The target is a helix-turn-helix transcriptional regulator from Roseobacteraceae.

Target sequence: MKPIRSTSDLSAFLRITRQQKGWTQAQLGERAGVAEKHVNRIENGANEPRISTVIALLAALGFELMAQETGADASIGQSVEDLF

Starting minibinder: SKLRFRIWYDTKDGVKESEATLKKSEESAEVVLEDGSTVRVFKRDNRLMREVNGEEAVLELPSKPKDGKYTFGLSYTDKDGNTAVMVVELEPVN

Predicted structure:
Amino acid sequence: MKPIRSTSDLSAFLRITRQQKGWTQAQLGERAGVAEKHVNRIENGANEPRISTVIALLAALGFELMAQETGADASIGQSVEDLF
Amino acid sequence: SKLRFRIWYDTKDGVKESEATLKKSEESAEVVLEDGSTVRVFKRDNRLMREVNGEEAVLELPSKPKDGKYTFGLSYTDKDGNTAVMVVELEPVN
């Protein structure tokens, strides 16, 4: 698995996830308490957001910020039979 | 029963969606994105795996679904060698 490792990866994740939900930048901003222009700049990589802003945007999208130790295969994948 | 995968990814014309389905009886499923990137999902050692443009990894899922779906992001190397992101929604269906 390749985790998100850059601000450009984060910007892409936010943009793609917002569109997956069918939301406009204005709607994401409203839910997250972030001005629409700020959402736009963050998604386009024109602005490096504060961590608090990232957490708010992720929370509005239904996600949490997590940290994983590098080089560790800490995740044991779910049994494929349990998914069906 | 089967697993439905919906994939959102960037293109020059905006974010696009693709879909693939993996039946319980099948070993793999594949979708080709607009840029020619291949996304394959397959079983190995009772684990769900993914291969994007020849790069394999365990498909890491959230520990619990929300509304019957697992939604997660992953990064991959596209056909041009650039890092890209896709958002995946996995849903068990009939």
């Amino acid at each position: 698995m390749k985790p998100i490792r850059s601000t450009s990866d984060l910007s892409a994740f936010l943009r793609i996830t917002r569109q997956q939900k069918g939301w406009t930048q204005a709607q994401l901003g409203e839910r997250a308490g972030v001005a629409e222009k700020h959402v736009n700049r963050i998604e386009n990589g024109a602005n490096e957001p504060r961590i608090s802003t990232v957490i708010a945007l992720l929370a509005a999208l239904g996600f949490e910020l997590m940290a994983q130790e590098t080089g560790a295969d800490a995740s044991i994948g779910q049994s494929v039979e349990d998914l069906f | 029963s089967k697993l439905r995968f919906r994939i959102w990814y960037d293109t020059k014309d905006g974010v696009k969606e693709s879909e693939a389905t993996l039946k319980k009886s099948e070993e793999s499923a594949e979708v080709v994105l607009e840029d020619g990137s291949t996304v394959r999902v397959f079983k190995r050692d009772n684990r769900l795996m993914r291969e994007v443009n020849g790069e394999e990894a365990v498909l890491e899922l959230p520990s619990k679904p929300k509304d019957g779906k697992y939604t997660f992001g992953l990064s991959y190397t596209d056909k041009d060698g650039n890092t890209a992101v896709m958002v995946v929604e996995l849903e068990p269906v009939n």

All structures here are computed, and each outcome comes from comparing modelled interfaces, not from measurement.

## Trial 1: L22M/E55Y/A57E/T77D

In the starting binder, L22 rests on target F84 and A57 grazes target M1, while E55 forms a salt bridge and T77 a hydrogen bond with target K2. L22M/E55Y/A57E/T77D is predicted to weaken binding, so the start remains the running best. No reliable complex emerges, though losing the charge pair at position 55 may contribute.

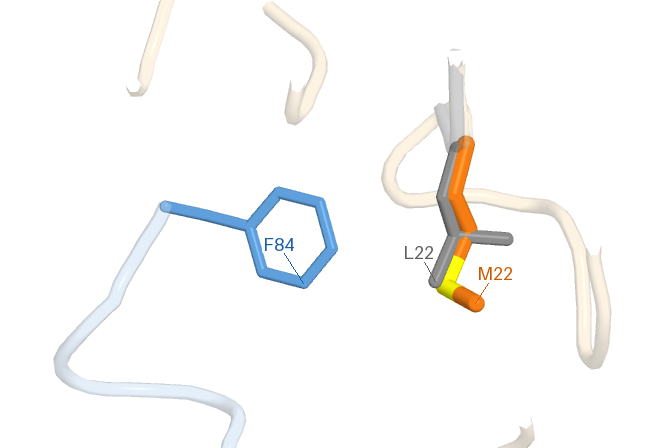
L22M overlaid on the earlier pose near target F84, with the old side chain gray, the new one orange and target residues blue. Only one of the repeated predictions is pictured each time, with dashes for its possible hydrogen bonds; the text follows the consensus of the predictions, so the two can differ.

## Trial 2: K2P/D10I/N46K/V85F

Binder K2 skims target F84, D10 pairs with target R15, N46 holds target S79 and V80, and V85 sits against target D9, A12, F13 and I16. Predicted binding weakens with K2P/D10I/N46K/V85F. Its pose is uncertain, but isoleucine cannot keep the salt bridge, and phenylalanine may crowd the target helix.

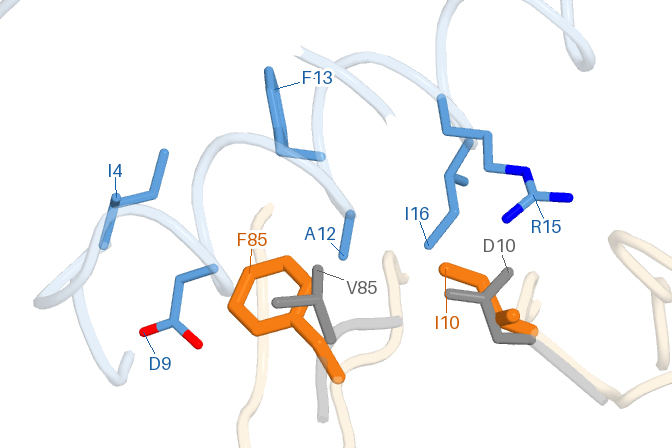
V85F and D10I with target D9, A12, F13, R15 and I16.

## Trial 3: K2E/K24R/S63T

K2E/K24R/S63T changes binder K24, which lies against target F84, and binder K2 and S63, which brush target F84 and Q78 respectively. Predicted binding is essentially unchanged, and the mutations are not kept. R24 retains its packing and adds a salt bridge to target E81, a gain perhaps offset by lost packing at binder N46 and L61.

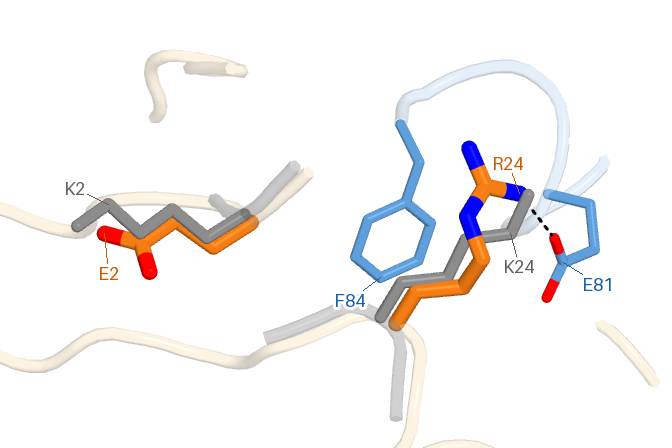
K24R and K2E with target E81 and F84.

## Trial 4: L3F/R47G/G73I/P92G

Binder L3 meets target L83 and F84, and R47 lies along target I76 and G77. G73 and P92 only graze target F13 and L83, respectively. L3F/R47G/G73I/P92G is predicted to weaken binding greatly. The binder cannot be placed reliably; two new glycines could loosen its strands, and the larger side chains may not fit.

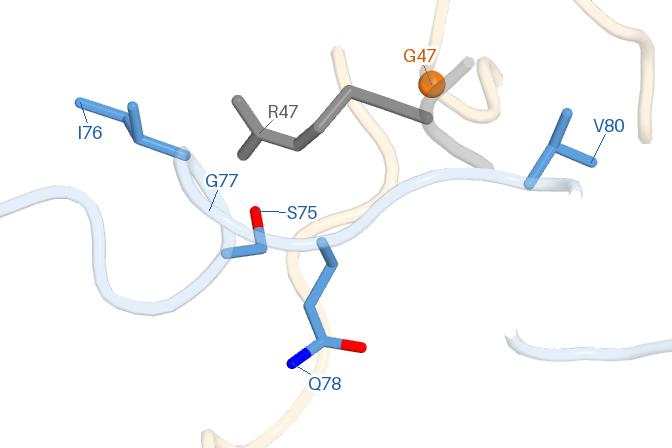
R47G with target I76, G77 and their neighbors.

## Trial 5: K24M/A57Q/E60N/L61W

Binder K24 contacts target F84, A57 grazes target M1, E60 touches that methionine near the like-charged target D73, and L61 meets target Q78 and L83. K24M/A57Q/E60N/L61W is predicted to strengthen binding and becomes the running best.

M24 stays on target F84, Q57 hydrogen-bonds to the backbone of target K2, and N60 contacts target M1, A74 and S75. W61 covers target Q78, S79 and L83, adding a backbone hydrogen bond to the glutamine, while binder R47 now pairs with target D73. Less repulsion and broader packing plausibly help, although no mutation is isolated.

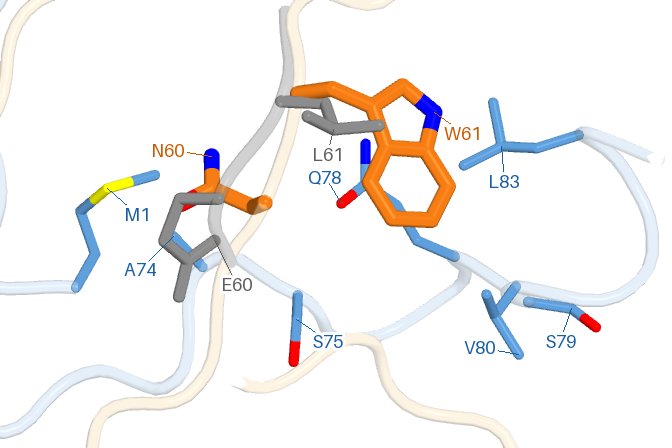
E60N and L61W with target M1, A74, S75, Q78, S79 and L83.

## Trial 6: E55L/Q57E/L59F/V87A

Binder E55 and Q57 engage target K2, L59 brushes target M1, S75 and Q78, and V87 rests on target F13 and I16. With E55L/Q57E/L59F/V87A, predicted binding weakens sharply. No dependable pose results, but a lost salt bridge and thinner hydrophobic cover on the helix are possible causes.

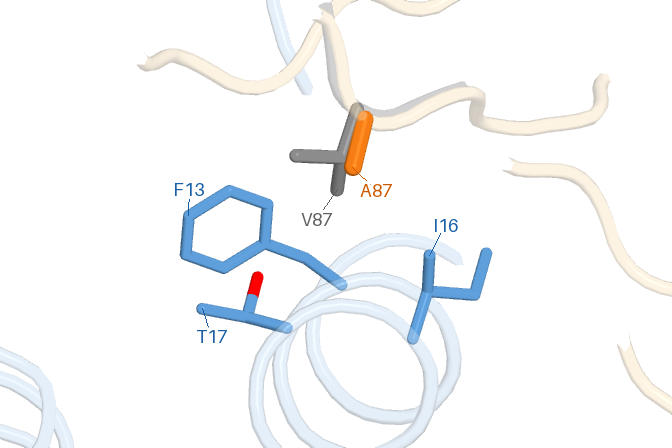
V87A overlaid on the earlier pose, with target F13, I16 and T17.

## Trial 7: Y9D/L22I/L59F

Y9D/L22I/L59F alters three marginal contacts: Y9 with target I16, L22 with target F84, and L59 with target M1, S75 and Q78. It is predicted to weaken binding severely and gives no trustworthy pose. Such light contacts do not explain the loss, which might instead reflect a disturbed binder fold.

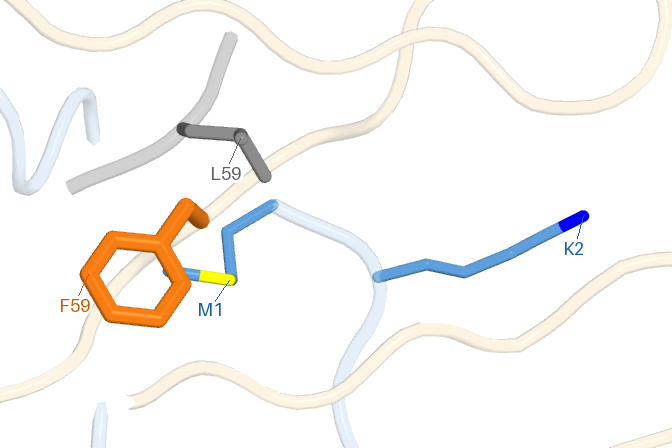
L59F overlaid on the earlier pose, with target M1 and K2.

## Trial 8: R47I/L48M/V87I

Binder R47 pairs with target D73, L48 sits on target V80, and V87 meets target F13 and I16. A large weakening of binding is predicted for R47I/L48M/V87I. The new contacts are uncertain; removing the positive charge may matter, as may reshaping two hydrophobic contacts.

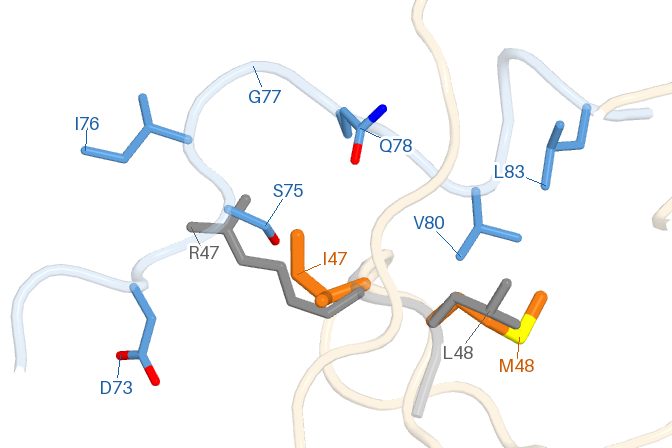
R47I and L48M with target D73, V80 and nearby residues.

## Trial 9: L74H

L74H replaces a leucine on binder strand 7 that lies against target M1. This single mutation is predicted to strengthen binding and joins the running best. H74 touches the same methionine, so the contacts do not explain the gain, though a polar ring may suit the target's exposed N-terminal backbone.

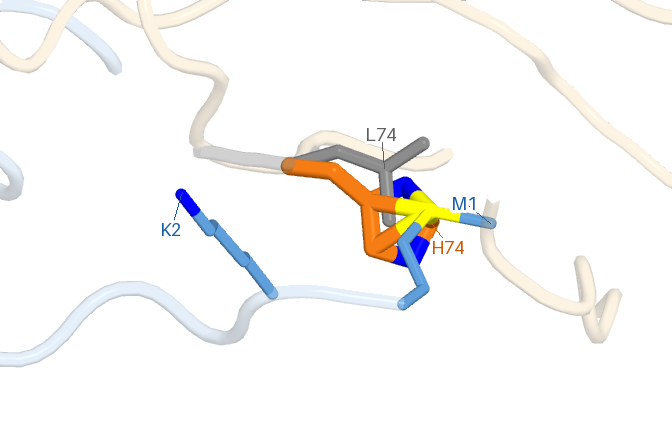
L74H with target M1 and K2.

## Trial 10: V58S/P62V/Y70P

Binder V58 shares a backbone hydrogen bond with target M1, P62 skims target Q78, and Y70 leans on target L83. V58S/P62V/Y70P is predicted to weaken binding greatly, leaving no reliable complex. Proline lacks both tyrosine's aromatic ring and a backbone NH, so it may cost packing and disrupt strand 7.

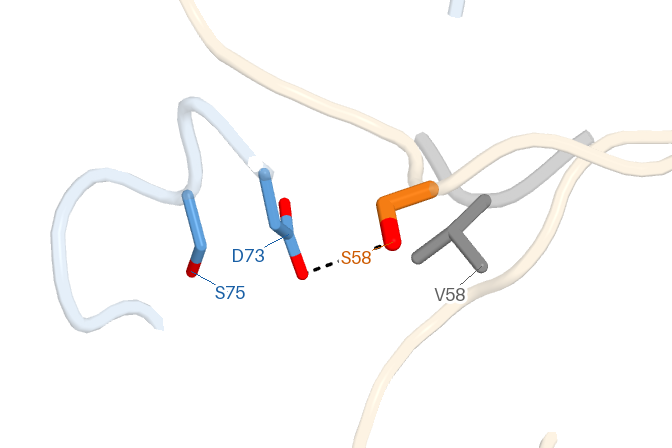
V58S with target D73 and S75.

## Trial 11: L3M/N46Q/N60R

Binder L3 contacts target L83 and F84, N46 meets target V80 and E81, and N60 lies against target A74 and S75. Modelled binding is much weaker with L3M/N46Q/N60R.

M3 keeps both partners, while Q46 retains only the backbone bond to target V80. R60 leaves target S75 and reaches target M1 and Q68, and binder E89 loses its hydrogen bond to target Q20. The longer loop side chains may seat the binder less well.

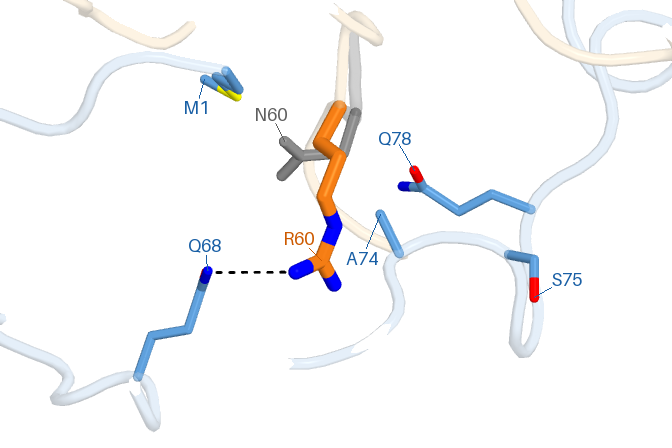
N60R with target M1, Q68, A74 and S75.

## Trial 12: S1R/P62M/Y70M/F72E

Binder S1 grazes target F84 and P62 grazes target Q78, while the rings of Y70 and F72 rest on target L83 and M1, respectively. S1R/P62M/Y70M/F72E is predicted to weaken binding sharply.

R1 gains a hydrogen bond to the backbone of target F84, but M62, M70 and E72 hardly reach the target. Binder W61 also loses its bond to target Q78 and its contact with target S79. Lost aromatic packing may outweigh the gains.

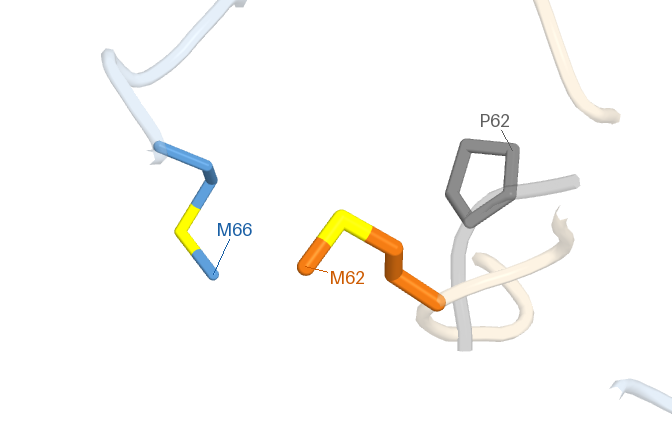
P62M near target M66, with the old binder overlaid on the new pose.

## Trial 13: R50V/Q57A/V58A

Binder R50 has no steady target contact, Q57 engages target M1 and K2, and V58 bonds backbone to backbone with target M1. Predicted binding strengthens with R50V/Q57A/V58A, and all three carry forward.

A57 gives up its hydrogen bond, while A58 keeps its own. Binder H74 now bonds to the backbone of target K2, and both H74 and E55 pack against that lysine. Smaller side chains may let the target's N-terminus settle more favorably.

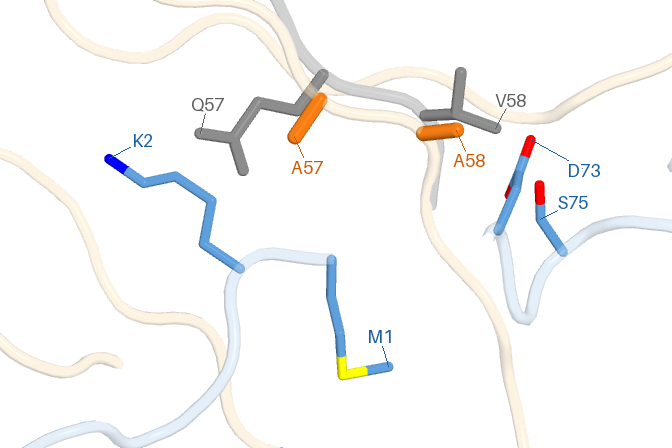
Q57A and V58A with target M1, K2, D73 and S75.

## Trial 14: K2R/N46D/Y70W

Binder K2 brushes target F84, N46 shares a backbone bond with target V80, and Y70 contacts target L83. K2R/N46D/Y70W is predicted to weaken binding greatly. R2 and W70 keep those contacts, and D46 adds a hydrogen bond to target S79 but sits near target E81. Repulsion between these acids may contribute, along with binder L48 losing contact with target V80.

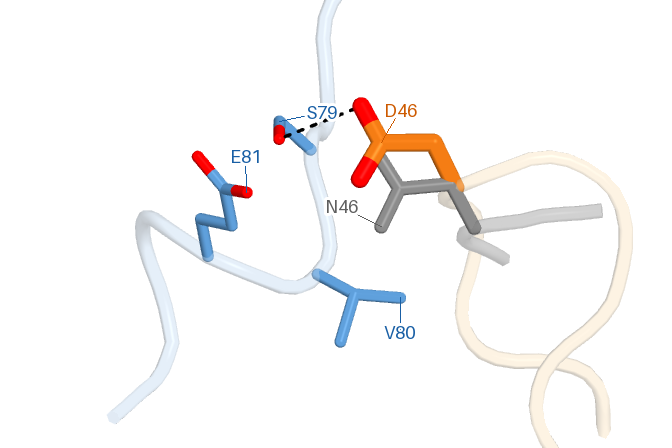
N46D with target S79, V80 and E81.

## Trial 15: S1V

S1V changes the binder's first residue, which only skims target F84. Binding is predicted to weaken severely. V1 does pack against that ring, but binder A58 loses its backbone bond to target M1, and E55 and N60 lose some packing. The local gain seems to come at the expense of the fit elsewhere.

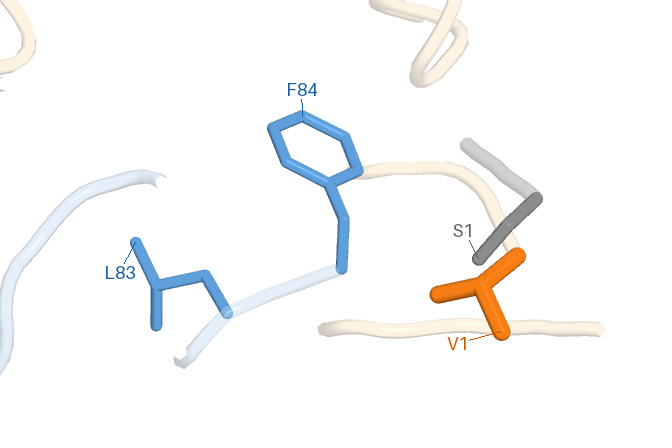
S1V with target L83 and F84.

## Trial 16: N46T/A58N/F72H/S75W

Binder N46, A58 and S75 make backbone bonds with target V80, M1 and K2, respectively, and F72 rests on target M1. For N46T/A58N/F72H/S75W, the prediction is far weaker binding. The pose is unresolved, but bulkier residues at 58 and 75 could obstruct pairing with the target's N-terminus.

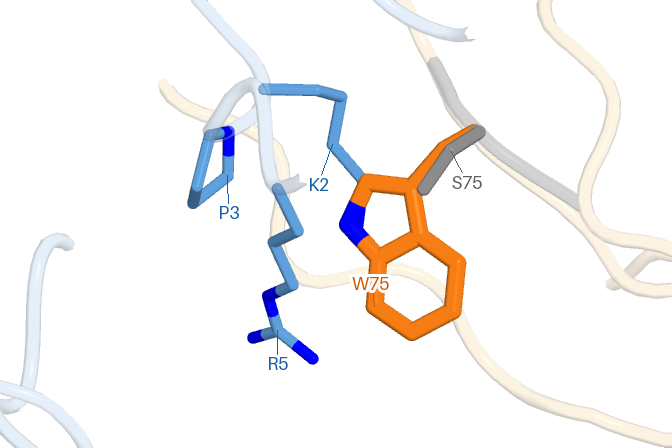
S75W with target K2, P3 and R5.

## Trial 17: V32T/E55D/A84K

Binder E55 lies against target K2 and forms a salt bridge with it, whereas V32 and A84 have no steady target contact. V32T/E55D/A84K is predicted to strengthen binding and becomes the running best. D55 preserves the bridge with a shorter side chain, while binder S75 and V85 each lose a contact. These changes leave the improvement unexplained.

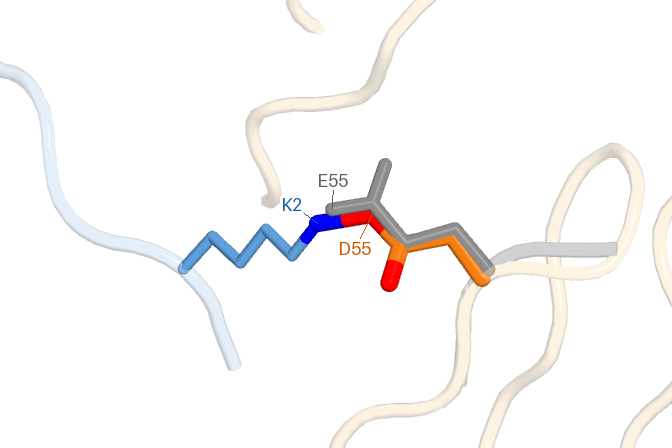
E55D with target K2.

## Trial 18: N46D/L48I/A58S

Binder N46 engages target S79, V80 and E81, L48 sits on target V80, and A58 pairs with the backbone of target M1. N46D/L48I/A58S is predicted to weaken binding greatly and is not kept.

The binder shifts, and I48 gains a backbone bond to target Q78. However, D46 keeps only its backbone bond, S58 loses its own, and L3 leaves target L83 and F84. A poorer hold on both ends of the target probably explains the loss.

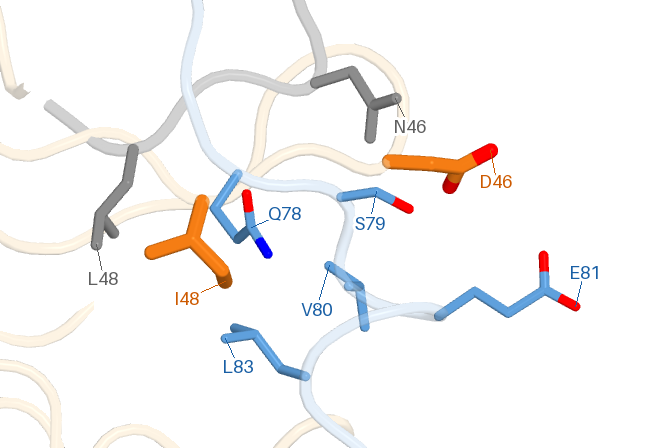
N46D and L48I with target Q78, S79, V80, E81 and L83.

## Final design and target preferences

The overall best comes from trial 17 and is predicted to bind far more strongly than the start. It carries K24M/V32T/R50V/E55D/V58A/E60N/L61W/L74H/A84K, with position 57 back at alanine.

Final sequence: SKLRFRIWYDTKDGVKESEATLKMSEESAEVTLEDGSTVRVFKRDNRLMVEVNGDEAALNWPSKPKDGKYTFGHSYTDKDGNTKVMVVELEPVN

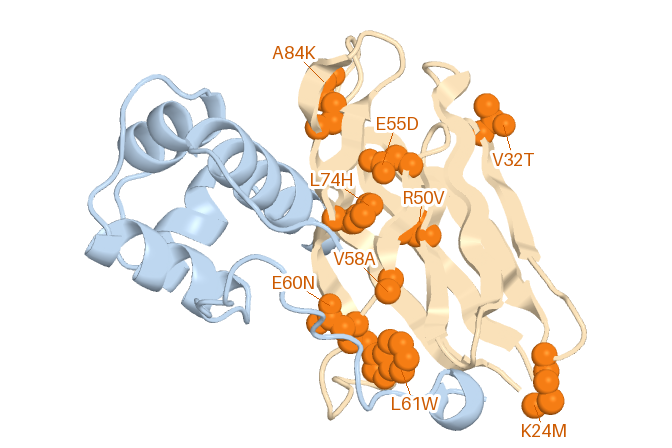
The final complex, with the target pale blue, the binder pale orange and side chains that differ from the start as orange spheres.

The predictions favor a binder that holds both ends of the target chain. Target M1 and K2 take backbone bonds from small residues at binder 58 and 75, supported by F72, an acid at 55 and histidine at 74, the only gain traced to a single mutation. Target V80, L83 and F84 suit the hydrophobic surfaces of binder L3, M24, L48, W61 and Y70. Near target D73 and E81, the favored combination is a positive binder R47 with neutral N46 and N60. On the target helix, binder V85 and V87 cover target F13, while binder D10 pairs with target R15.

The predictions argue against an acid at binder 46, bulk at 75 or 85, loss of the rings at 70 and 72, and new glycines or prolines in strands, although these cautions all come from combined mutations. Valine at position 1 is disfavored on its own, a reminder that an added contact can accompany weaker predicted binding overall.